The site on human Neuralized-like protein 4 (NEURL4) posed a mixed chemical problem: flexible, positively charged side chains lay among nonpolar patches and exposed backbone groups, spread over strands, loops and a helical segment. A 96-residue helical minibinder was varied against this surface. All structures and outcomes were computed rather than measured, so every effect on binding is a prediction.

Target sequence: TLEFLENHGKNILLSNGNRTATRVASYNQGIVVINQPLVPQLLVQVRIDFLNRQWTSSLVLGVITCAPERLNFPASACALKRAAWLLRGRGVFHNGLKICEKFGPNLDTCPEGTILGLRLDSSGGLHLHVNGVDQGVAVPDVPQPCHALVDLYGQCEQVTIVNP

Starting binder: DELERKIEEIIYRAFELVDKGELEEALELIVEAIRLAVENKDEDLLVWAIYIIANIAQELGDPELLEKVLELAEEAYELTKDPDIKWLIEYLEKDL

Computed backbone of the complex, before any changes:
Amino acid sequence: TLEFLENHGKNILLSNGNRTATRVASYNQGIVVINQPLVPQLLVQVRIDFLNRQWTSSLVLGVITCAPERLNFPASACALKRAAWLLRGRGVFHNGLKICEKFGPNLDTCPEGTILGLRLDSSGGLHLHVNGVDQGVAVPDVPQPCHALVDLYGQCEQVTIVNP
Amino acid sequence: DELERKIEEIIYRAFELVDKGELEEALELIVEAIRLAVENKDEDLLVWAIYIIANIAQELGDPELLEKVLELAEEAYELTKDPDIKWLIEYLEKDL
């Protein structure tokens, strides 16, 4: 069963059998990681439950290729120094470098109820899904094993893991 | 250590400034962070700082700066043999 790992950002409260993550303070310290590595045929989906529009930026979605159980998370996913491939706004980032200017929708404007998905294809390509629709390959060859990551940043205050 | 933490903070601050469109200020900070990482012999922070200056150069659209960043990355690769630096060199060379 997919759950968020107990190792998470300091401002996260897990509930609903560790399938719901809530950022209960501030705008950051909201990184959560899915408890199983991505494999072909596994679609990890989260629904945006609550947004606070006072912030300009919203959640960051992506993968990490280092072991997540004992990782010391920084305040924001964008401060992950190594081993991160992130979707943020409309951009794709690797280790802080923007490698794609526009991919998929702008995550900063996704409304409550949006279902965001990540999966690997058989070639190691990372796909984004939005409300069940495959947006294509965001990153063509992600090293494995990797784990899906959500940073409940800024606007995003709650997400829930949902089944496809 | 305290210096390592300071360097990390400078690098992240530079990344945040790119978000705000403050590219010249970001560049000033990241150049200082690189100098400190080299002096402190902190290879992990040097690799990260080089990724951030590459991002800044890309956002500025400055071909002279991109060339200098590539030279810096090549020097760092000779020192570290870090595969993340090799990846970056290959990425930058596609744009030149």

Each round was compared with the reference, the best design up to that point.

## Round 1: W48D and D82Q

The replacements W48D and D82Q were predicted to be strongly deleterious. Binder Trp48, in helix 3, had rested against target Ala79 and Lys81, while the binder's loop residue Asp82 paired with target Arg82. The variant could not be placed reliably. Losing aromatic surface, charge pairing or both could have been responsible.

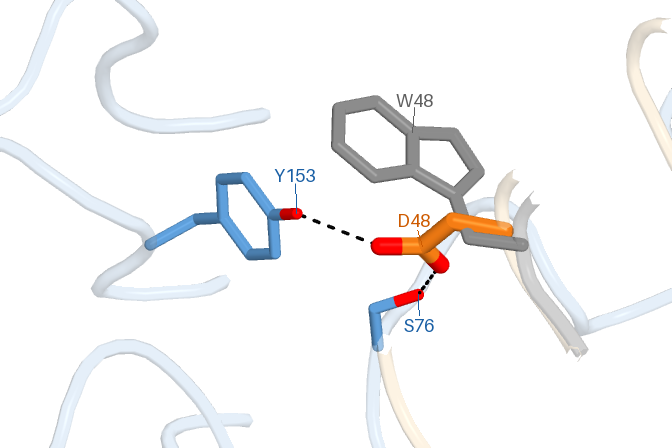
W48D near target Ser76 and Tyr153, with the old binder overlaid on the new pose (old side chain gray, new orange, target residues blue). These views use one predicted model apiece and draw its polar contacts as dashes; the discussion ignores those that don't recur across predictions.

## Round 2: Q58H

Computed binding went down sharply with Q58H. Binder Gln58, in helix 3, had hydrogen-bonded to the backbone of target Lys98; histidine made no lasting contact, perhaps because its rigid ring could not match the amide's geometry. Elsewhere, binder Asp84 traded its salt bridge for hydrogen bonds, and binder Trp87 left target Trp85.

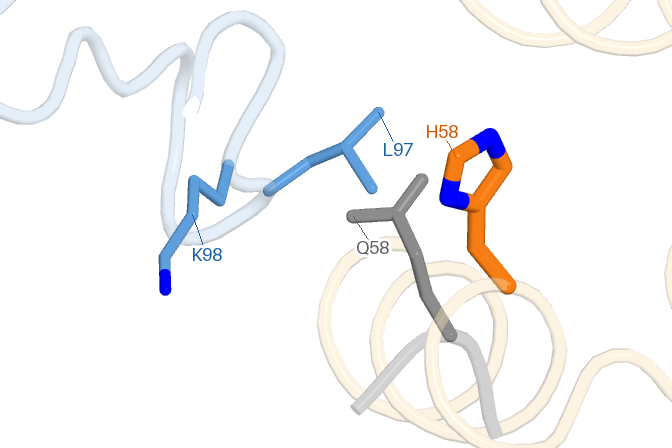
Q58H beside target Leu97 and Lys98.

## Round 3: V18S and D44E

With V18S and D44E the design ranked higher and became the reference. Binder position 18, in helix 1, engaged the target in neither form. In helix 3, Glu44 only grazed target Lys81 and Arg82, whereas Asp44 had formed a salt bridge with Arg82. Binder Phe15 and Asn55 also lost contact with target Gly96. These changes did not explain the gain.

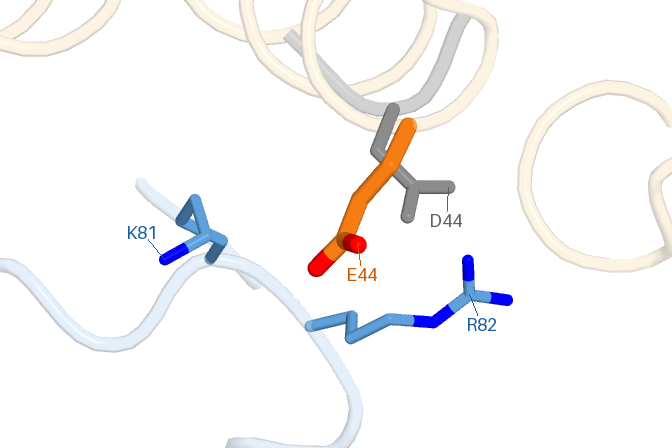
D44E beside target Lys81 and Arg82.

## Round 4: D19N, Y51L and N55W

The predicted effect of D19N, Y51L and N55W was strongly negative, and no dependable binding mode emerged. Binder Asp19, in helix 1, had paired with target Arg88. In helix 3, Tyr51 had covered target His94, Asn95 and Leu97, and Asn55 had hydrogen-bonded to the target's Lys98 backbone. A charge and a ring were removed while a small amide became bulky, so no single cause could be identified.

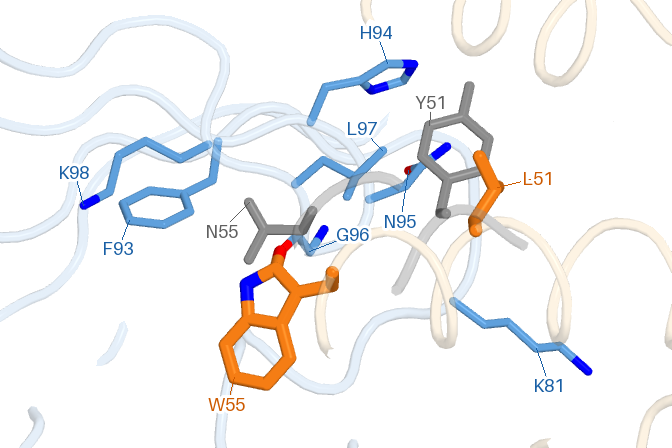
N55W and Y51L with target Lys81 and the stretch from Phe93 to Lys98.

## Round 5: Q58D and D84L

Combining Q58D with D84L gave a design that ranked far lower and had no well-defined placement. Aspartate at binder position 58 lacked the reach and hydrogen-bond donor of the glutamine that had met the target's Lys98 backbone. Leucine at 84, in helix 5, could not keep the salt bridge to target Arg82. Either might have mattered.

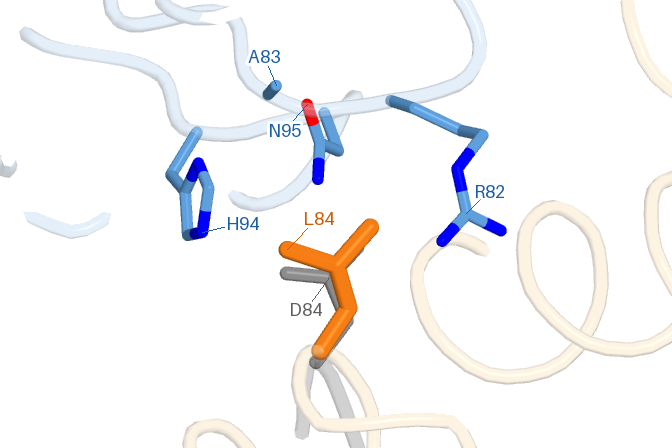
D84L with target Arg82, Ala83, His94 and Asn95.

## Round 6: E8Q, S18V, E44D and D84E

Together, E8Q, S18V, E44D and D84E were predicted to be beneficial. All were carried forward, undoing round 3. Binder Glu84 exchanged aspartate's salt bridge for packing against target Arg82, and hydrogen-bonded to target His94, Asn95 and the Ala83 backbone. Its extra methylene plausibly brought these groups within reach, although its contribution was not isolated.

Binder Asp44 again paired with target Arg82, while Gln8, in helix 1, gave up glutamate's salt bridge to target Lys81. Binder Phe15 gained packing against target Arg88 and Phe93, and binder Tyr12 met target Cys78 but lost its hydrogen bond to Ser76.

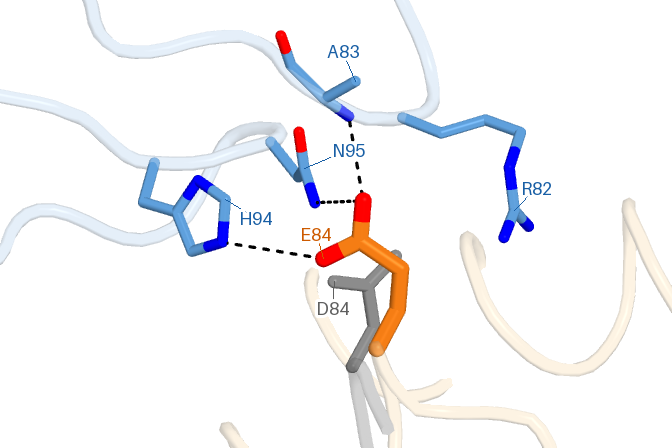
D84E with target Arg82, Ala83, His94 and Asn95.

## Round 7: Q8E and K20E

Q8E with K20E was predicted to be neutral, and the reference stood. Binder Glu8 recovered the salt bridge to target Lys81, which binder Leu45 now also touched; position 20, in helix 1, stayed off the target. The restored ion pair may have barely repaid the cost of displacing water.

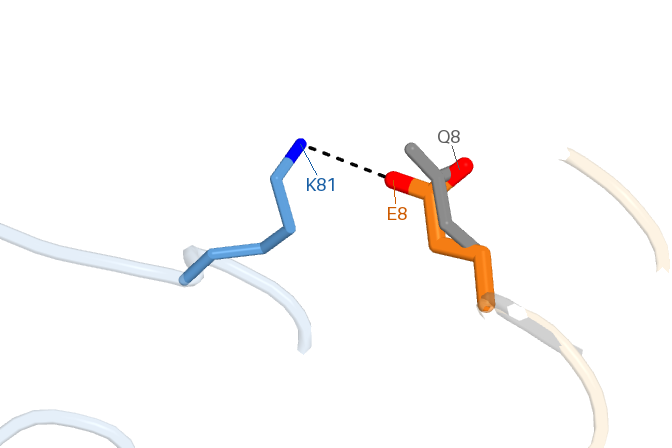
Q8E beside target Lys81.

## Round 8: V18S and L96K

Computed binding was essentially unchanged by V18S and L96K, which were not kept. Neither binder position 18 nor the terminal residue 96 engaged the target before or after. Contacts shifted elsewhere, with binder Phe15 leaving target Arg88 and Phe93 and binder Leu45 meeting target Lys81, to no evident net effect.

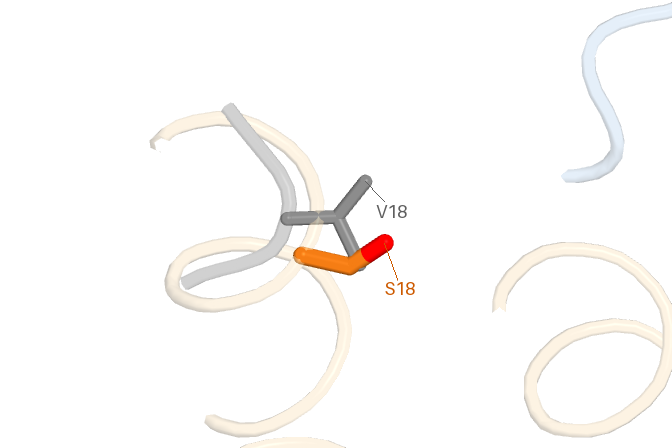
V18S, with no target residue near enough to be drawn.

## Round 9: D44R

D44R alone had a large negative predicted effect. Binder Asp44 had paired with target Arg82, whereas arginine brought a positive charge close to target Lys81. Exchanging attraction for repulsion at this basic loop was the likely cause.

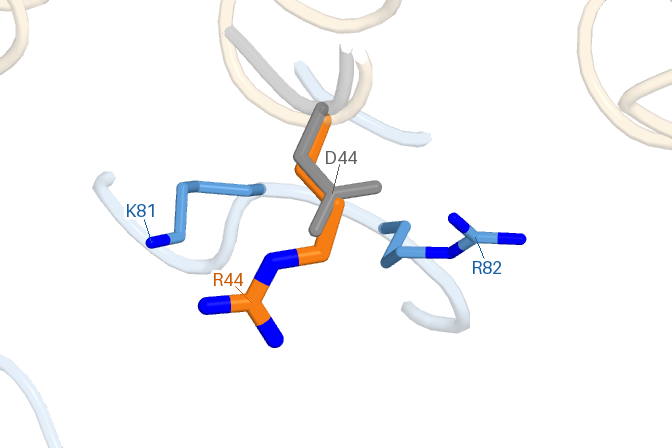
D44R beside target Lys81 and Arg82.

## Round 10: Q8E and Q58H

The design carrying Q8E and Q58H ranked lower. Binder Glu8 paired with target Lys81, but His58 again failed to keep the hydrogen bond to the target's Lys98 backbone. Given round 2, histidine was the probable liability, though the drop was smaller here.

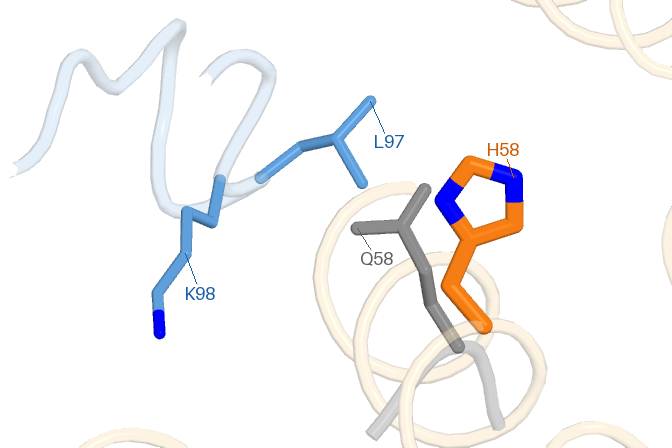
Q58H with target Leu97 and Lys98.

## Round 11: Q8E and F15L

Q8E with F15L was predicted to be strongly deleterious, despite the salt bridge from binder Glu8 to target Lys81. Binder Phe15, in helix 1, had spanned target Cys78, Arg88, Phe93 and Gly96; leucine held none of them. Binder Tyr12 also lost target Cys78, and binder Ile52 and Asn55 lost target Gly96. Since Q8E had appeared in a neutral pair, the missing ring was the likelier cause.

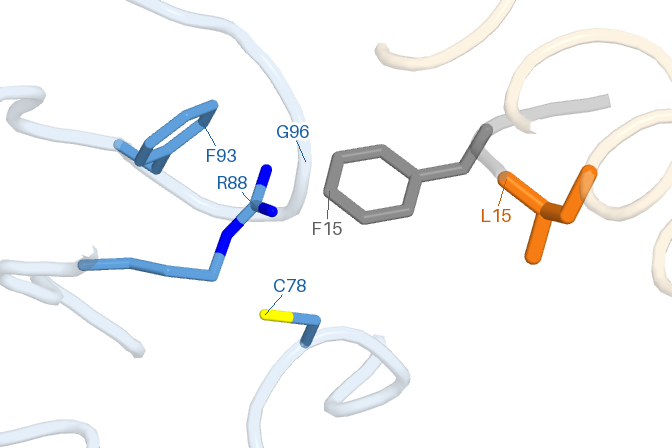
F15L with target Cys78, Arg88, Phe93 and Gly96.

## Round 12: K20E and D44E

Computed binding went up slightly with K20E and D44E, and both entered the reference. Binder Glu44 lay against target Lys81 and Arg82, its salt bridge now going to the lysine, which binder Leu45 also touched. Glu20 made no lasting contact, though its charge might have suited the basic site from a distance. The two contributions could not be separated.

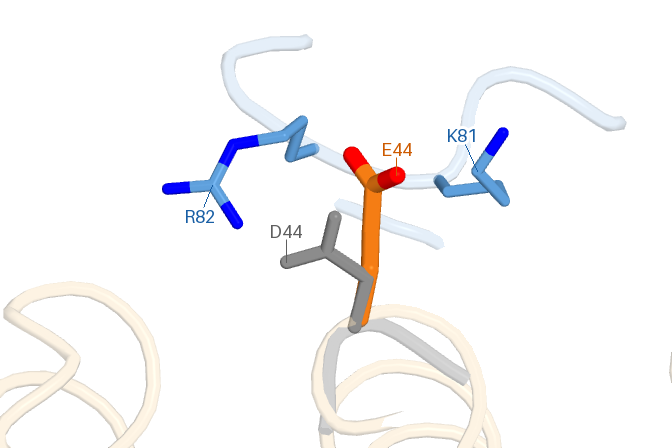
D44E with target Lys81 and Arg82.

## Round 13: W48Y

The predicted effect of W48Y was negative. Binder Trp48 had packed against target Ala79 and Lys81 and hydrogen-bonded to the Asn95 backbone. Tyrosine retained only the lysine contact, and binder Asn55 lost its bond to target Gly96. The smaller ring apparently could not reproduce the indole's combination of breadth and a well-placed NH.

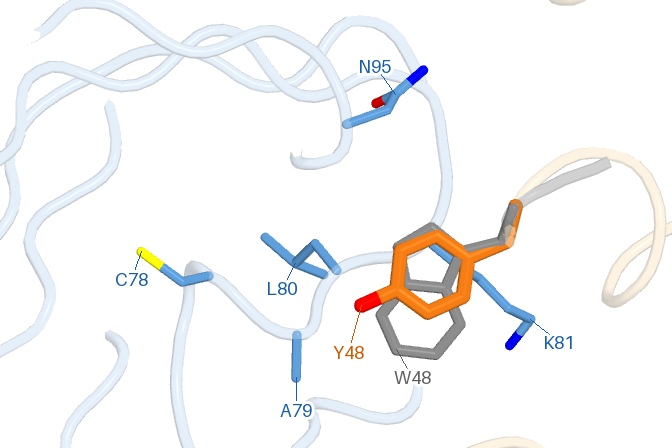
W48Y with target Cys78 through Lys81 and Asn95.

## Round 14: W48E and Y91R

With W48E and Y91R the design ranked far lower, and its position on the target became uncertain. Besides removing the binder's Trp48 indole, this round took away Tyr91, in helix 5, which had covered target Leu97 and Ile99. Charged side chains were presumably poor substitutes for aromatic packing, but the loss could not be apportioned.

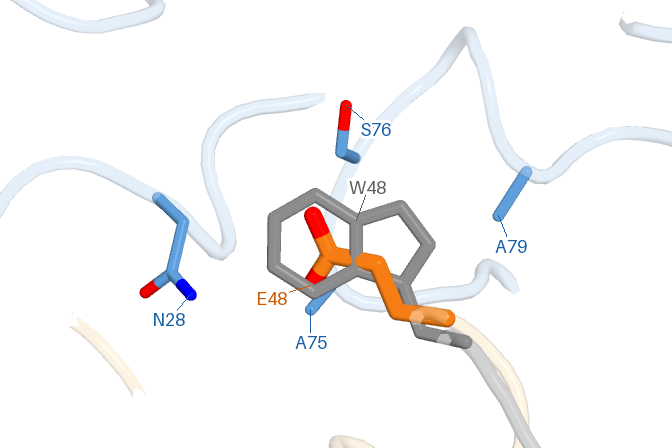
W48E near target Asn28, Ala75, Ser76 and Ala79, with the old binder overlaid on the new pose.

## The final design and the site's preferences

The best design was that of round 12. It differed from the start by E8Q, K20E, D44E and D84E, ranked far higher, and had a confidently predicted interface.

Final binder: DELERKIQEIIYRAFELVDEGELEEALELIVEAIRLAVENKDEELLVWAIYIIANIAQELGDPELLEKVLELAEEAYELTKDPEIKWLIEYLEKDL

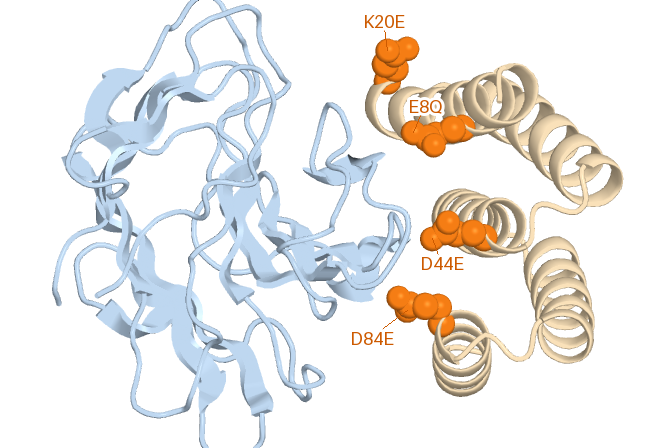
The final complex, with the target pale blue, the binder pale orange and side chains that differ from the start as orange spheres.

The predictions favored broad aromatic side chains on the binder: Phe15 against the target patch around Cys78 and Gly96, and Trp48 across target Ala79 and Lys81. Binder Tyr12, Tyr51, Trp87 and Tyr91 extended this packing, although none was tested alone. Along the target's exposed Gly96 and Lys98 backbone, they favored amides, clearly at binder Gln58 and less certainly at Asn55.

Near the target's Lys81 and Arg82 loop, the models preferred an acidic side chain at binder position 44 and, in combination with other replacements, glutamate at 84. Binder Asp19 and Asp82 retained their salt bridges, whereas that from position 8 appeared dispensable. The predictions argued against positive charge at 44, histidine at 58, and smaller side chains at 15 or 48.